Designing a nanobody against a DUF3990 domain-containing protein

The target is a DUF3990 domain-containing protein from Bacteroidales: MIRLYHGSNMAIEQIDLSRSKRGKDFGQGFYLNANPDQAMEMAIRTARFMNEGQPPLSCFDFDETKADKARLHIKVFTDYSEEWAEFVVMNRKNASDIPAHSYDIVIGPIADDTVGVQIRRYMMGYLSAAALVEELKFKGNHAVQYFFGTHRAIEILKHIEL

The starting nanobody, numbered sequentially along its chain, is the first reference: EVQLLESGGGLVQAGDSLRLSCAASGRTSSIQAYGWFRQAPGKEREFVAAIRTDDGSTYYADSVKGRFTISRDNAKNTVYLQMNSLKPEDTAIYYCAARTNPGILSLIIKLAYDYWGQGTQVTVSS

A model of the two together, with the target as the first chain:
């Protein structure tokens, strides 16, 4: 059992995948962080840009054993890598209603603003894949994100009142 | 605060065995898992093995499965890596790591580890 956090401009009462944005690192879905400080930073940033009220933090328990028993399709990226970068690019470019991958859950490094700049340079041909990975390891904020992309994945999460 | 100190590295020949030790000190009661990572010359630090403190469950990279064994002595706050049937490809600096997060799936992700040792060199000649 691991506790995960979601920071946004409003409290999450129920998870609604239809409200998630397209073109994100691991696709359209629900994103959580095991580090509450990093989730709070995102909540504060989101509230400031949206000019909305208090930055709420939502809390969920994730039962990894239950996910395994349900035979959910899970992808884990161990580090910034060419595979991770290509996966992120594929998902960020996906404008269609069809997911670019079939994983229920994806776990791996965050592509924050500093990492996103390097990914764009790679996509435009200004960086080699090797140079991109080197930049990501140096400049990234080194956070891990948990992506829940399907209703089956969301059903594993237990909302915890704060 | 947790401090980790690796020992037991050295120069050996292919087929030999080595046992690495990692002594943990400080606020070790909060540690949920220990891991071993390694970094070969010119390569990235990669996962080798992990052990959870709650139930002693062990996890291994495919490249070392069956050859390496991670273990822990709770009384001494020491983690071991028994490395058997060593190959030249195992040449690397080996790092001990510790984490406070209870997750299982992230045990192989180096970014999920909070504390790191300085490393010990293992060199396997052909």
């Amino acid at each position: 059992m691991i506790r995960l956090y979601h920071g946004s401009n409003m409290a999450i009462e129920q998870i609604d995948l239809s409200r998630s944005k397209r073109g994100k690192d691991f696709g359209q879905g629900f994103y959580l962080n095991a580090n509450p400080d990093q989730a709070m930073e995102m909540a504060i940033r989101t509230a400031r840009f949206m000019n909305e009220g208090q930055p709420p933090l939502s809390c969920f328990d994730f039962d990894e054993t239950k996910a395994d028993k349900a035979r959910l399709h899970i992808k884990v990226f161990t580090d910034y890598s060419e595979e991770w970068a290509e996966f992120v690019v594929m998902n960020r470019k996906n404008a269609s209603d069809i997911p670019a991958h079939s994983y229920d859950i994806v776990i791996g490094p965050i592509a924050d603003d500093t990492v996103g700049v390097q990914i764009r340079r790679y996509m435009m041909g200004y960086l080699s894949a090797a140079a991109l990975v080197e930049e990501l390891k140096f400049k990234g904020n080194h956070a891990v994100q948990y992506f829940f992309g399907t209703h089956r994945a969301i059903e594993i999460l237990k909302h915890i009142e704060l | 605060e947790v401090q980790l100190l690796e020992s037991g590295g050295g120069l050996v020949q292919a087929g030999d065995s080595l046992r690495l030790s990692c002594a943990a000190s400080g606020r070790t009661s909060s540690i949920q898992a220990y891991g071993w990572f390694r970094q070969a010359p010119g390569k990235e630090r990669e996962f080798v093995a992990a052990i959870r403190t709650d139930d002693g469950s062990t996890y291994y990279a495919d490249s070392v499965k069956g050859r390496f064994t991670i273990s822990r002595d709770n009384a001494k706050n020491t983690v071991y890596l028994q490395m058997n049937s060593l190959k030249p490809e195992d040449t690397a600096i080996y790092y001990c790591a510790a984490r406070t997060n209870p997750g299982i799936l992230s045990l192989i992700i180096k970014l999920a580890y909070d504390y790191w040792g300085q490393g010990t060199q293992v060199t396997v000649s052909s």

All structures and outcomes here are computed predictions, judged at the binding interface, and none is measured.

What does Asn101Gly/Leu105Ser do in the nanobody's CDR3 loop? The mutant ranks far worse, with no reliable pose. In the reference, Asn101 rests against target Ile2, while Leu105 packs against target Phe62, Glu64, Ile74 and Ile107. Both replacements are smaller, and serine is polar, so lost packing is a likely cause, though neither mutation can be blamed alone.

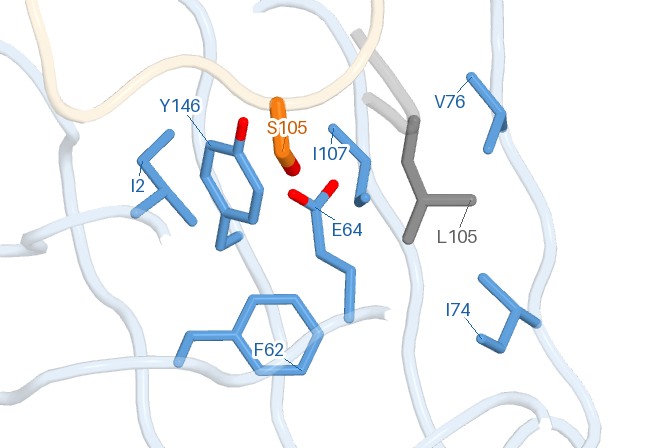
Leu105Ser is shown in the reference pose near target Phe62, Glu64, Ile74 and Ile107, with the old side chain gray, the new one orange and target residues blue. Throughout, dashed lines are the polar contacts of just the one model drawn; a bond that most other predictions lack is treated as absent in the text.

How does Gly103Ser, in the same loop, fare? It ranks far worse and cannot be placed on the target with confidence. Gly103 only grazes target Ile2 and Glu64, so lost contacts explain little. The loop may need a backbone shape that glycine allows, or there may be no room for a side chain.

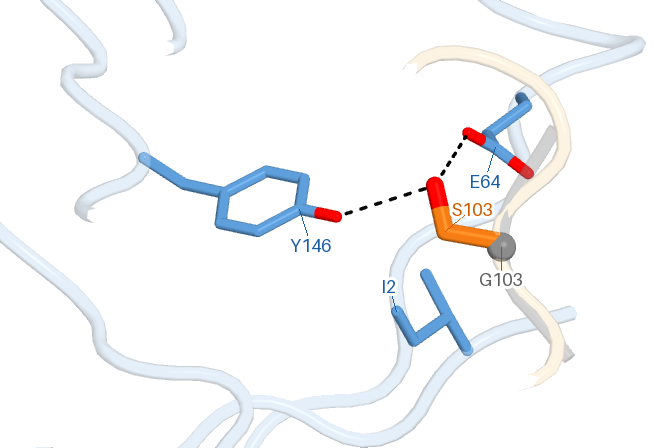
Gly103Ser is shown beside target Ile2, Glu64 and Tyr146.

What comes of Arg99Asn/Leu105Phe, both in CDR3? This mutant ranks better and becomes the reference. Binder position 99 makes no lasting target contact with either side chain. Phe105 keeps leucine's packing and its backbone hydrogen bond to target Glu64, and also reaches target Val76. Nearby, binder Asn101 gains hydrogen bonds to the backbone of target Arg3 and Ala34, and binder Ile104 settles against Glu64. The ring may fill the hydrophobic patch more fully, but Asn99 could also help by reshaping the loop.

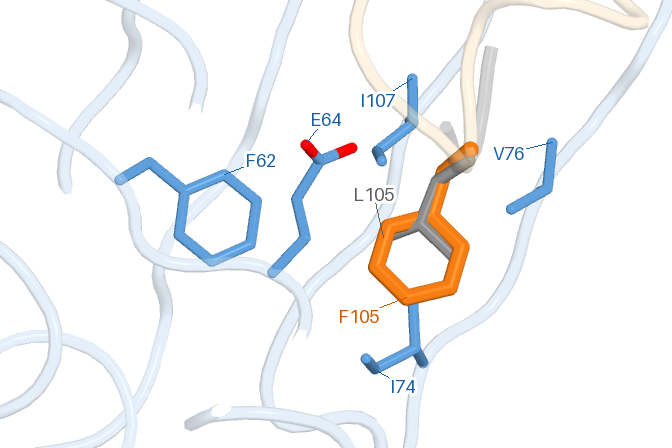
Leu105Phe is shown among target Phe62, Glu64, Ile74, Val76 and Ile107.

What happens with Phe105Lys? The ranking is better, and the mutant is the new reference, carrying Asn99 and Lys105. Lysine gives up the contact with target Phe62, and neither it nor binder Ile104 packs against target Glu64. It keeps the backbone hydrogen bond to Glu64, still lies along target Ile74, Val76 and Ile107, and adds a salt bridge to target Asp68. Its long carbon chain seems to serve the hydrophobic patch while its charged tip reaches the acid at the edge.

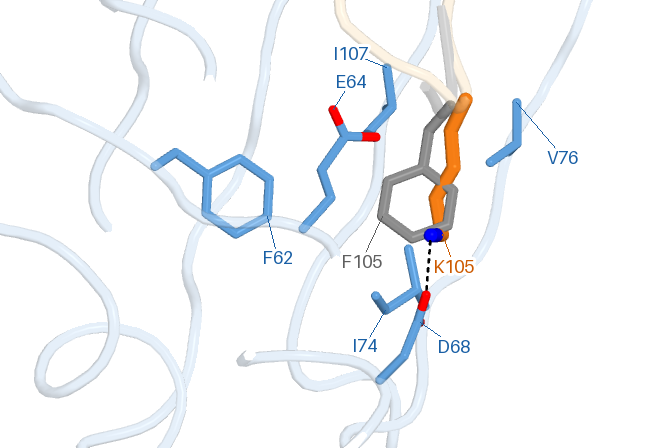
Phe105Lys is shown with target Phe62, Glu64, Asp68, Ile74, Val76 and Ile107.

How does the CDR3 pair Gly103Leu/Asp114Ser compare? It ranks far worse, and the nanobody adopts a different pose. Where Gly103 brushed target Ile2, Glu64 and Tyr146, leucine packs on target Ala143 and Val144 and makes a backbone hydrogen bond to Tyr146. Binder Asp114 had no stable partner, whereas Ser114 hydrogen-bonds to target Thr78. These new contacts do not make up for the change of pose. The result fits a need for glycine at 103, though Ser114 may contribute.

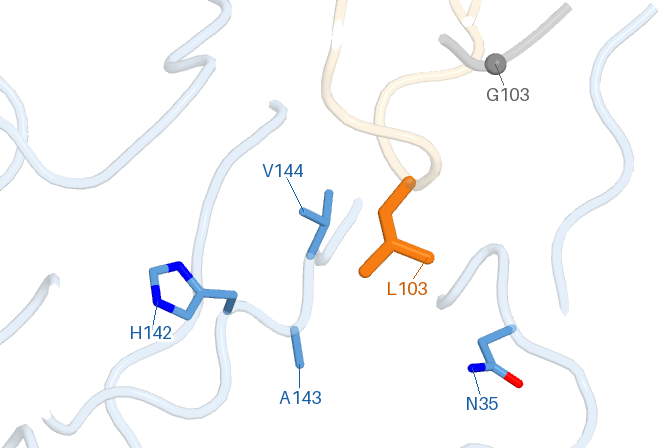
Gly103Leu is shown near target His142, Ala143 and Val144, with the reference overlaid on the mutant's pose.

What is the effect of Ile104Met? The mutant ranks far worse and docks differently. The backbone of Ile104 hydrogen-bonds to target Glu64, while Met104 packs against target Val76 and Ile107, which binder Lys105 covers in the reference. The flexible, unbranched methionine may hold the loop less well, but the contacts alone do not explain the move.

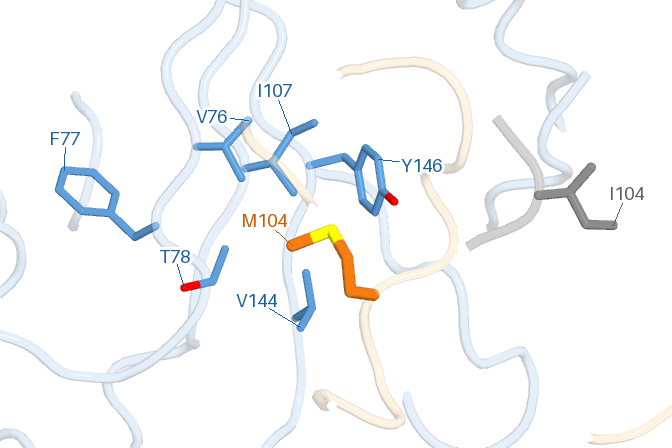
Ile104Met is shown near target Val76, Ile107 and Tyr146, with the reference overlaid on the mutant's pose.

Where does Lys105Phe/Ile108Leu land? It ranks worse than the reference. Phe105 recovers its packing on target Phe62 and Glu64 but forfeits the salt bridge to Asp68. Further along CDR3, Ile108 sits against target Thr78, which Leu108 hardly reaches. Phenylalanine at 105 already ranks below lysine, so any separate cost of Leu108 is uncertain.

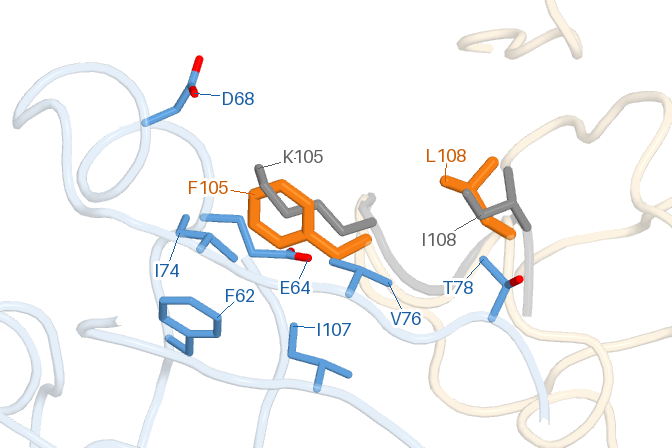
Lys105Phe/Ile108Leu is shown with target Phe62, Asp68, Val76 and Thr78.

And Lys105Phe/Lys110Ala? This pair ranks worse too. The salt bridge to target Asp68 goes again, as does the one from CDR3 Lys110 to target Asp79. Ala110 makes a backbone-to-backbone hydrogen bond with target Thr78. In the nanobody framework, Arg45 takes over the pairing with Asp79, while Glu44 moves away from that acid and stops packing on target Lys137. Arg45 may partly compensate, and the return to phenylalanine could account for the decline by itself.

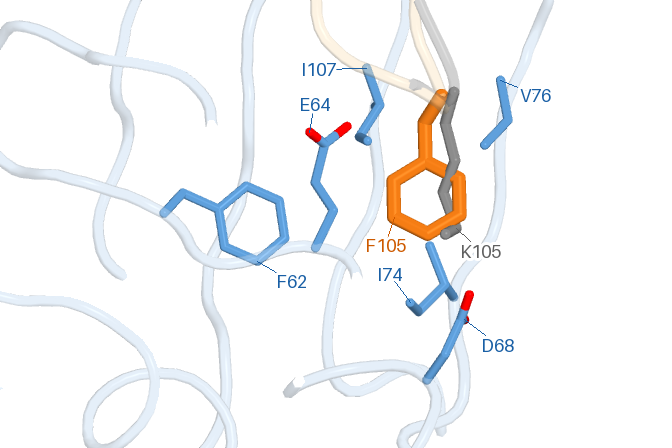
Lys105Phe is shown beside target Phe62, Glu64, Asp68 and Ile74.

How does the nanobody respond to Asn101Ile/Ile109His? The ranking is far worse, and no dependable pose emerges. Isoleucine cannot make the side-chain hydrogen bonds that Asn101 offers the backbone of target Arg3 and Ala34. In CDR3, Ile109 packs on target Val76, Thr78 and Val144, a largely nonpolar surface that probably suits histidine poorly. Either mutation could be responsible.

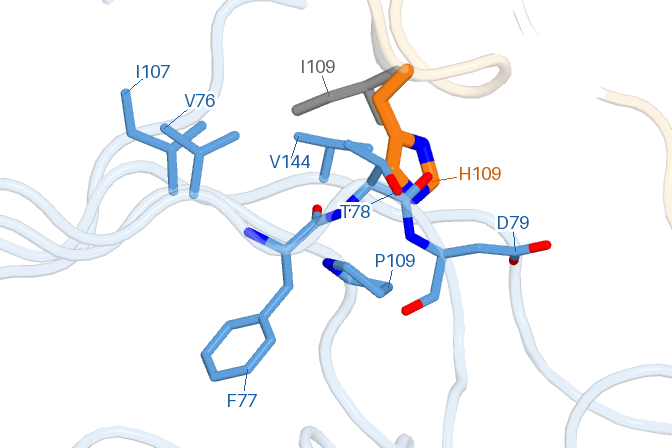
Ile109His is shown in the reference pose near target Val76, Thr78 and Val144.

What about Ile108Asp? It ranks far worse, leaving the pose uncertain. Ile108 packs against target Thr78, and aspartate replaces that hydrocarbon with a short, charged group. Shielding a charge from water is costly, and the acidic target Asp79 next door may add repulsion.

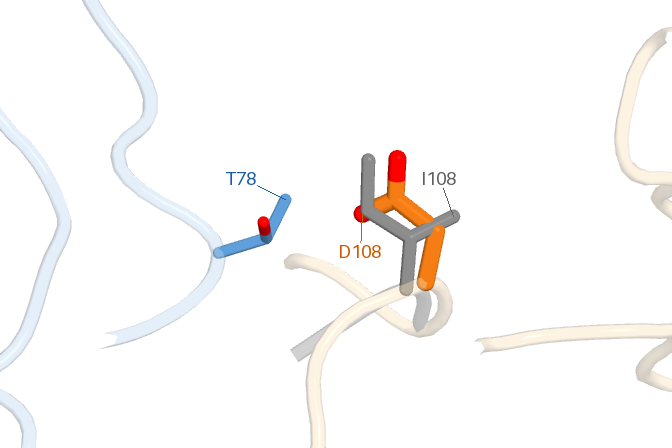
Ile108Asp is shown in the reference pose beside target Thr78.

What does Gly103Tyr/Lys105Ala bring? The mutant ranks far worse and has no convincing pose. Tyrosine puts a large ring where glycine just skims target Ile2, Glu64 and Tyr146. Alanine is too short to match the packing of Lys105 on target Ile74, Val76 and Ile107, and it cannot pair with Asp68. Crowding and lost contact are both plausible causes.

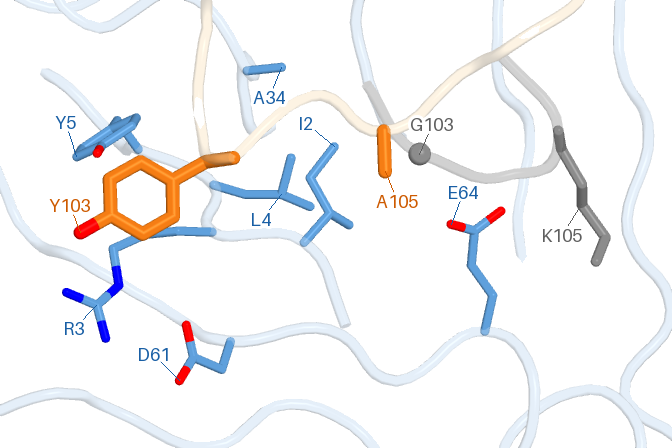
Gly103Tyr/Lys105Ala is shown in the reference pose near target Ile2, Arg3, Tyr5 and Glu64.

How does Asn101Arg/Ala112Leu turn out? It ranks far worse. Arg101 loses asparagine's hydrogen bonds to target Arg3 and Ala34 and only brushes target Ile2, Asn35 and Pro36. In CDR3, Leu112 packs on target Val144, which alanine scarcely touched. Binder Lys105 and Ile108 also gain some packing, but binder Ser106 loses its hydrogen bond to target Tyr146, and binder Glu44 no longer rests on target Lys137. The lost hydrogen bonds may outweigh the added packing, though the two mutations cannot be separated.

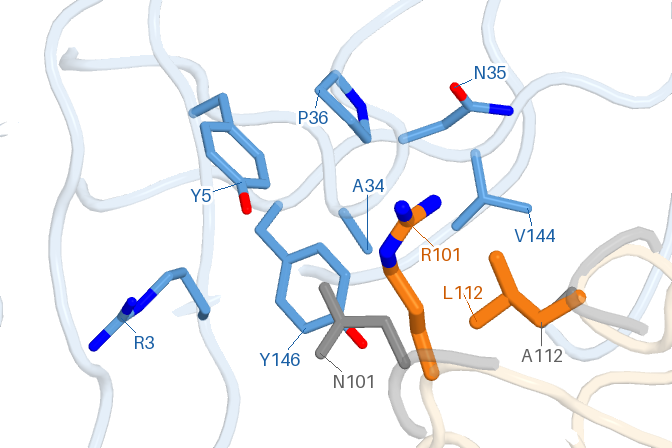
Asn101Arg/Ala112Leu is shown with target Arg3, Ala34, Asn35, Pro36 and Val144.

What follows from Ile109Asp/Leu111Ala? This mutant ranks far worse, without a trustworthy pose. Aspartate brings a charge to the spot where Ile109 meets target Val76, Thr78 and Val144. Alanine removes most of the side chain with which CDR3 Leu111 packs on target Tyr80, Pro109 and His142. Together they probably strip away much of the loop's hydrophobic contact.

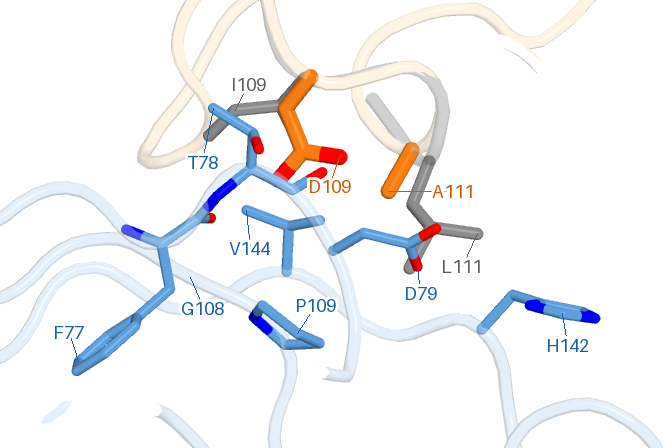
Ile109Asp/Leu111Ala is shown in the reference pose near target Thr78, Pro109, His142 and Val144.

Where does Ile104Leu/Asp114Asn stand? It ranks about the same, and the reference is kept. Leu104 retains isoleucine's backbone hydrogen bond to target Glu64 and adds packing against that residue. Asn114 only grazes target Asn35, where aspartate had no lasting contact. Both conservative changes appear tolerated, and since methionine at 104 was not, side-chain shape may matter there.

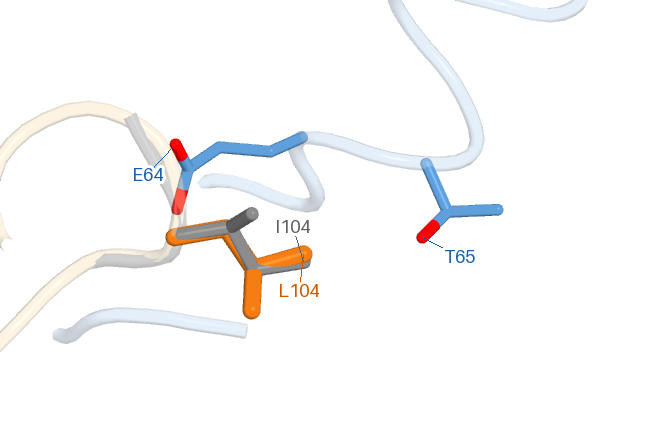
Ile104Leu is shown beside target Glu64 and Thr65.

What does Ser106Asn do in CDR3? It ranks far worse, and the prediction cannot place it reliably. Ser106 hydrogen-bonds to target Tyr146. Asparagine can form hydrogen bonds too, but it is larger and may not fit the space or reach the tyrosine at a suitable angle.

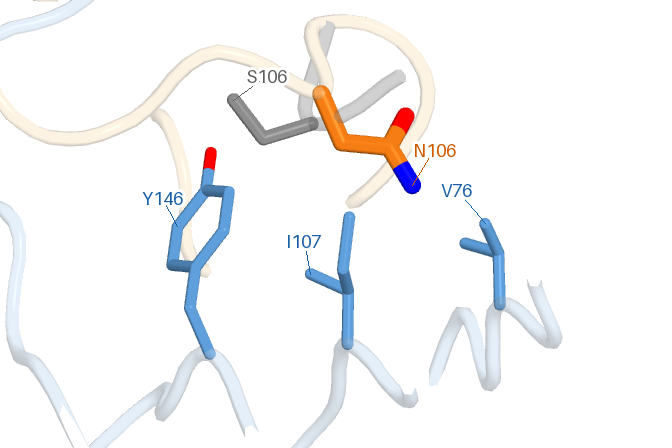
Ser106Asn is shown in the reference pose near target Val76, Ile107 and Tyr146.

How does Ile109Met/Leu111Tyr perform? The mutant ranks far worse, and its pose shifts. Met109 leaves isoleucine's site on target Val76, Thr78 and Val144 for target Phe62, Glu64 and Ile74. Tyr111 lies on Val76 instead of leucine's partners, target Tyr80, Pro109 and His142. Both replacements can still pack, which suggests that size and shape count at one or both positions.

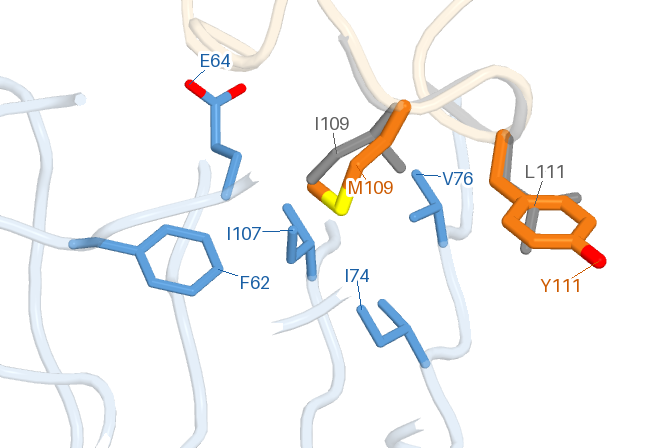
Ile109Met/Leu111Tyr is shown near target Phe62, Glu64, Ile74 and Val76, with the reference overlaid on the mutant's pose.

The best design overall is Arg99Asn/Leu105Lys, which ranks far better than the starting nanobody and has a confidently predicted interface: EVQLLESGGGLVQAGDSLRLSCAASGRTSSIQAYGWFRQAPGKEREFVAAIRTDDGSTYYADSVKGRFTISRDNAKNTVYLQMNSLKPEDTAIYYCAANTNPGIKSLIIKLAYDYWGQGTQVTVSS

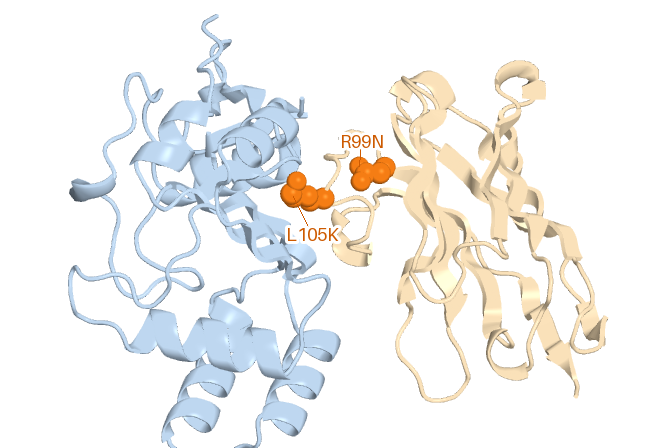
The final complex shows the target in pale blue and the nanobody in pale orange, with the Arg99Asn/Leu105Lys side chains as orange spheres.

The predictions favor a binder whose CDR3 covers the target's hydrophobic strands and pairs with the acids around them. At binder position 105, lysine does best, packing on target Ile74, Val76 and Ile107 while reaching Asp68. Branched hydrophobic side chains suit binder positions 108, 109 and 111, against target Thr78, Val144, Tyr80 and their neighbors. Small residues are favored at binder Gly103 and at Ser106, whose hydroxyl meets target Tyr146. Binder position 104 accepts isoleucine or leucine, with its backbone bonded to target Glu64. Binder Asn101 hydrogen-bonds to the target backbone, and binder Lys110 and Glu44 pair with target Asp79 and Lys137, although none of these three is tested alone.

The predictions disfavor a side chain at binder position 103, methionine at 104, asparagine at 106 and aspartate at 108. Paired mutations also caution against shortening 105, replacing Asn101, or changing the polarity or shape of 109 and 111.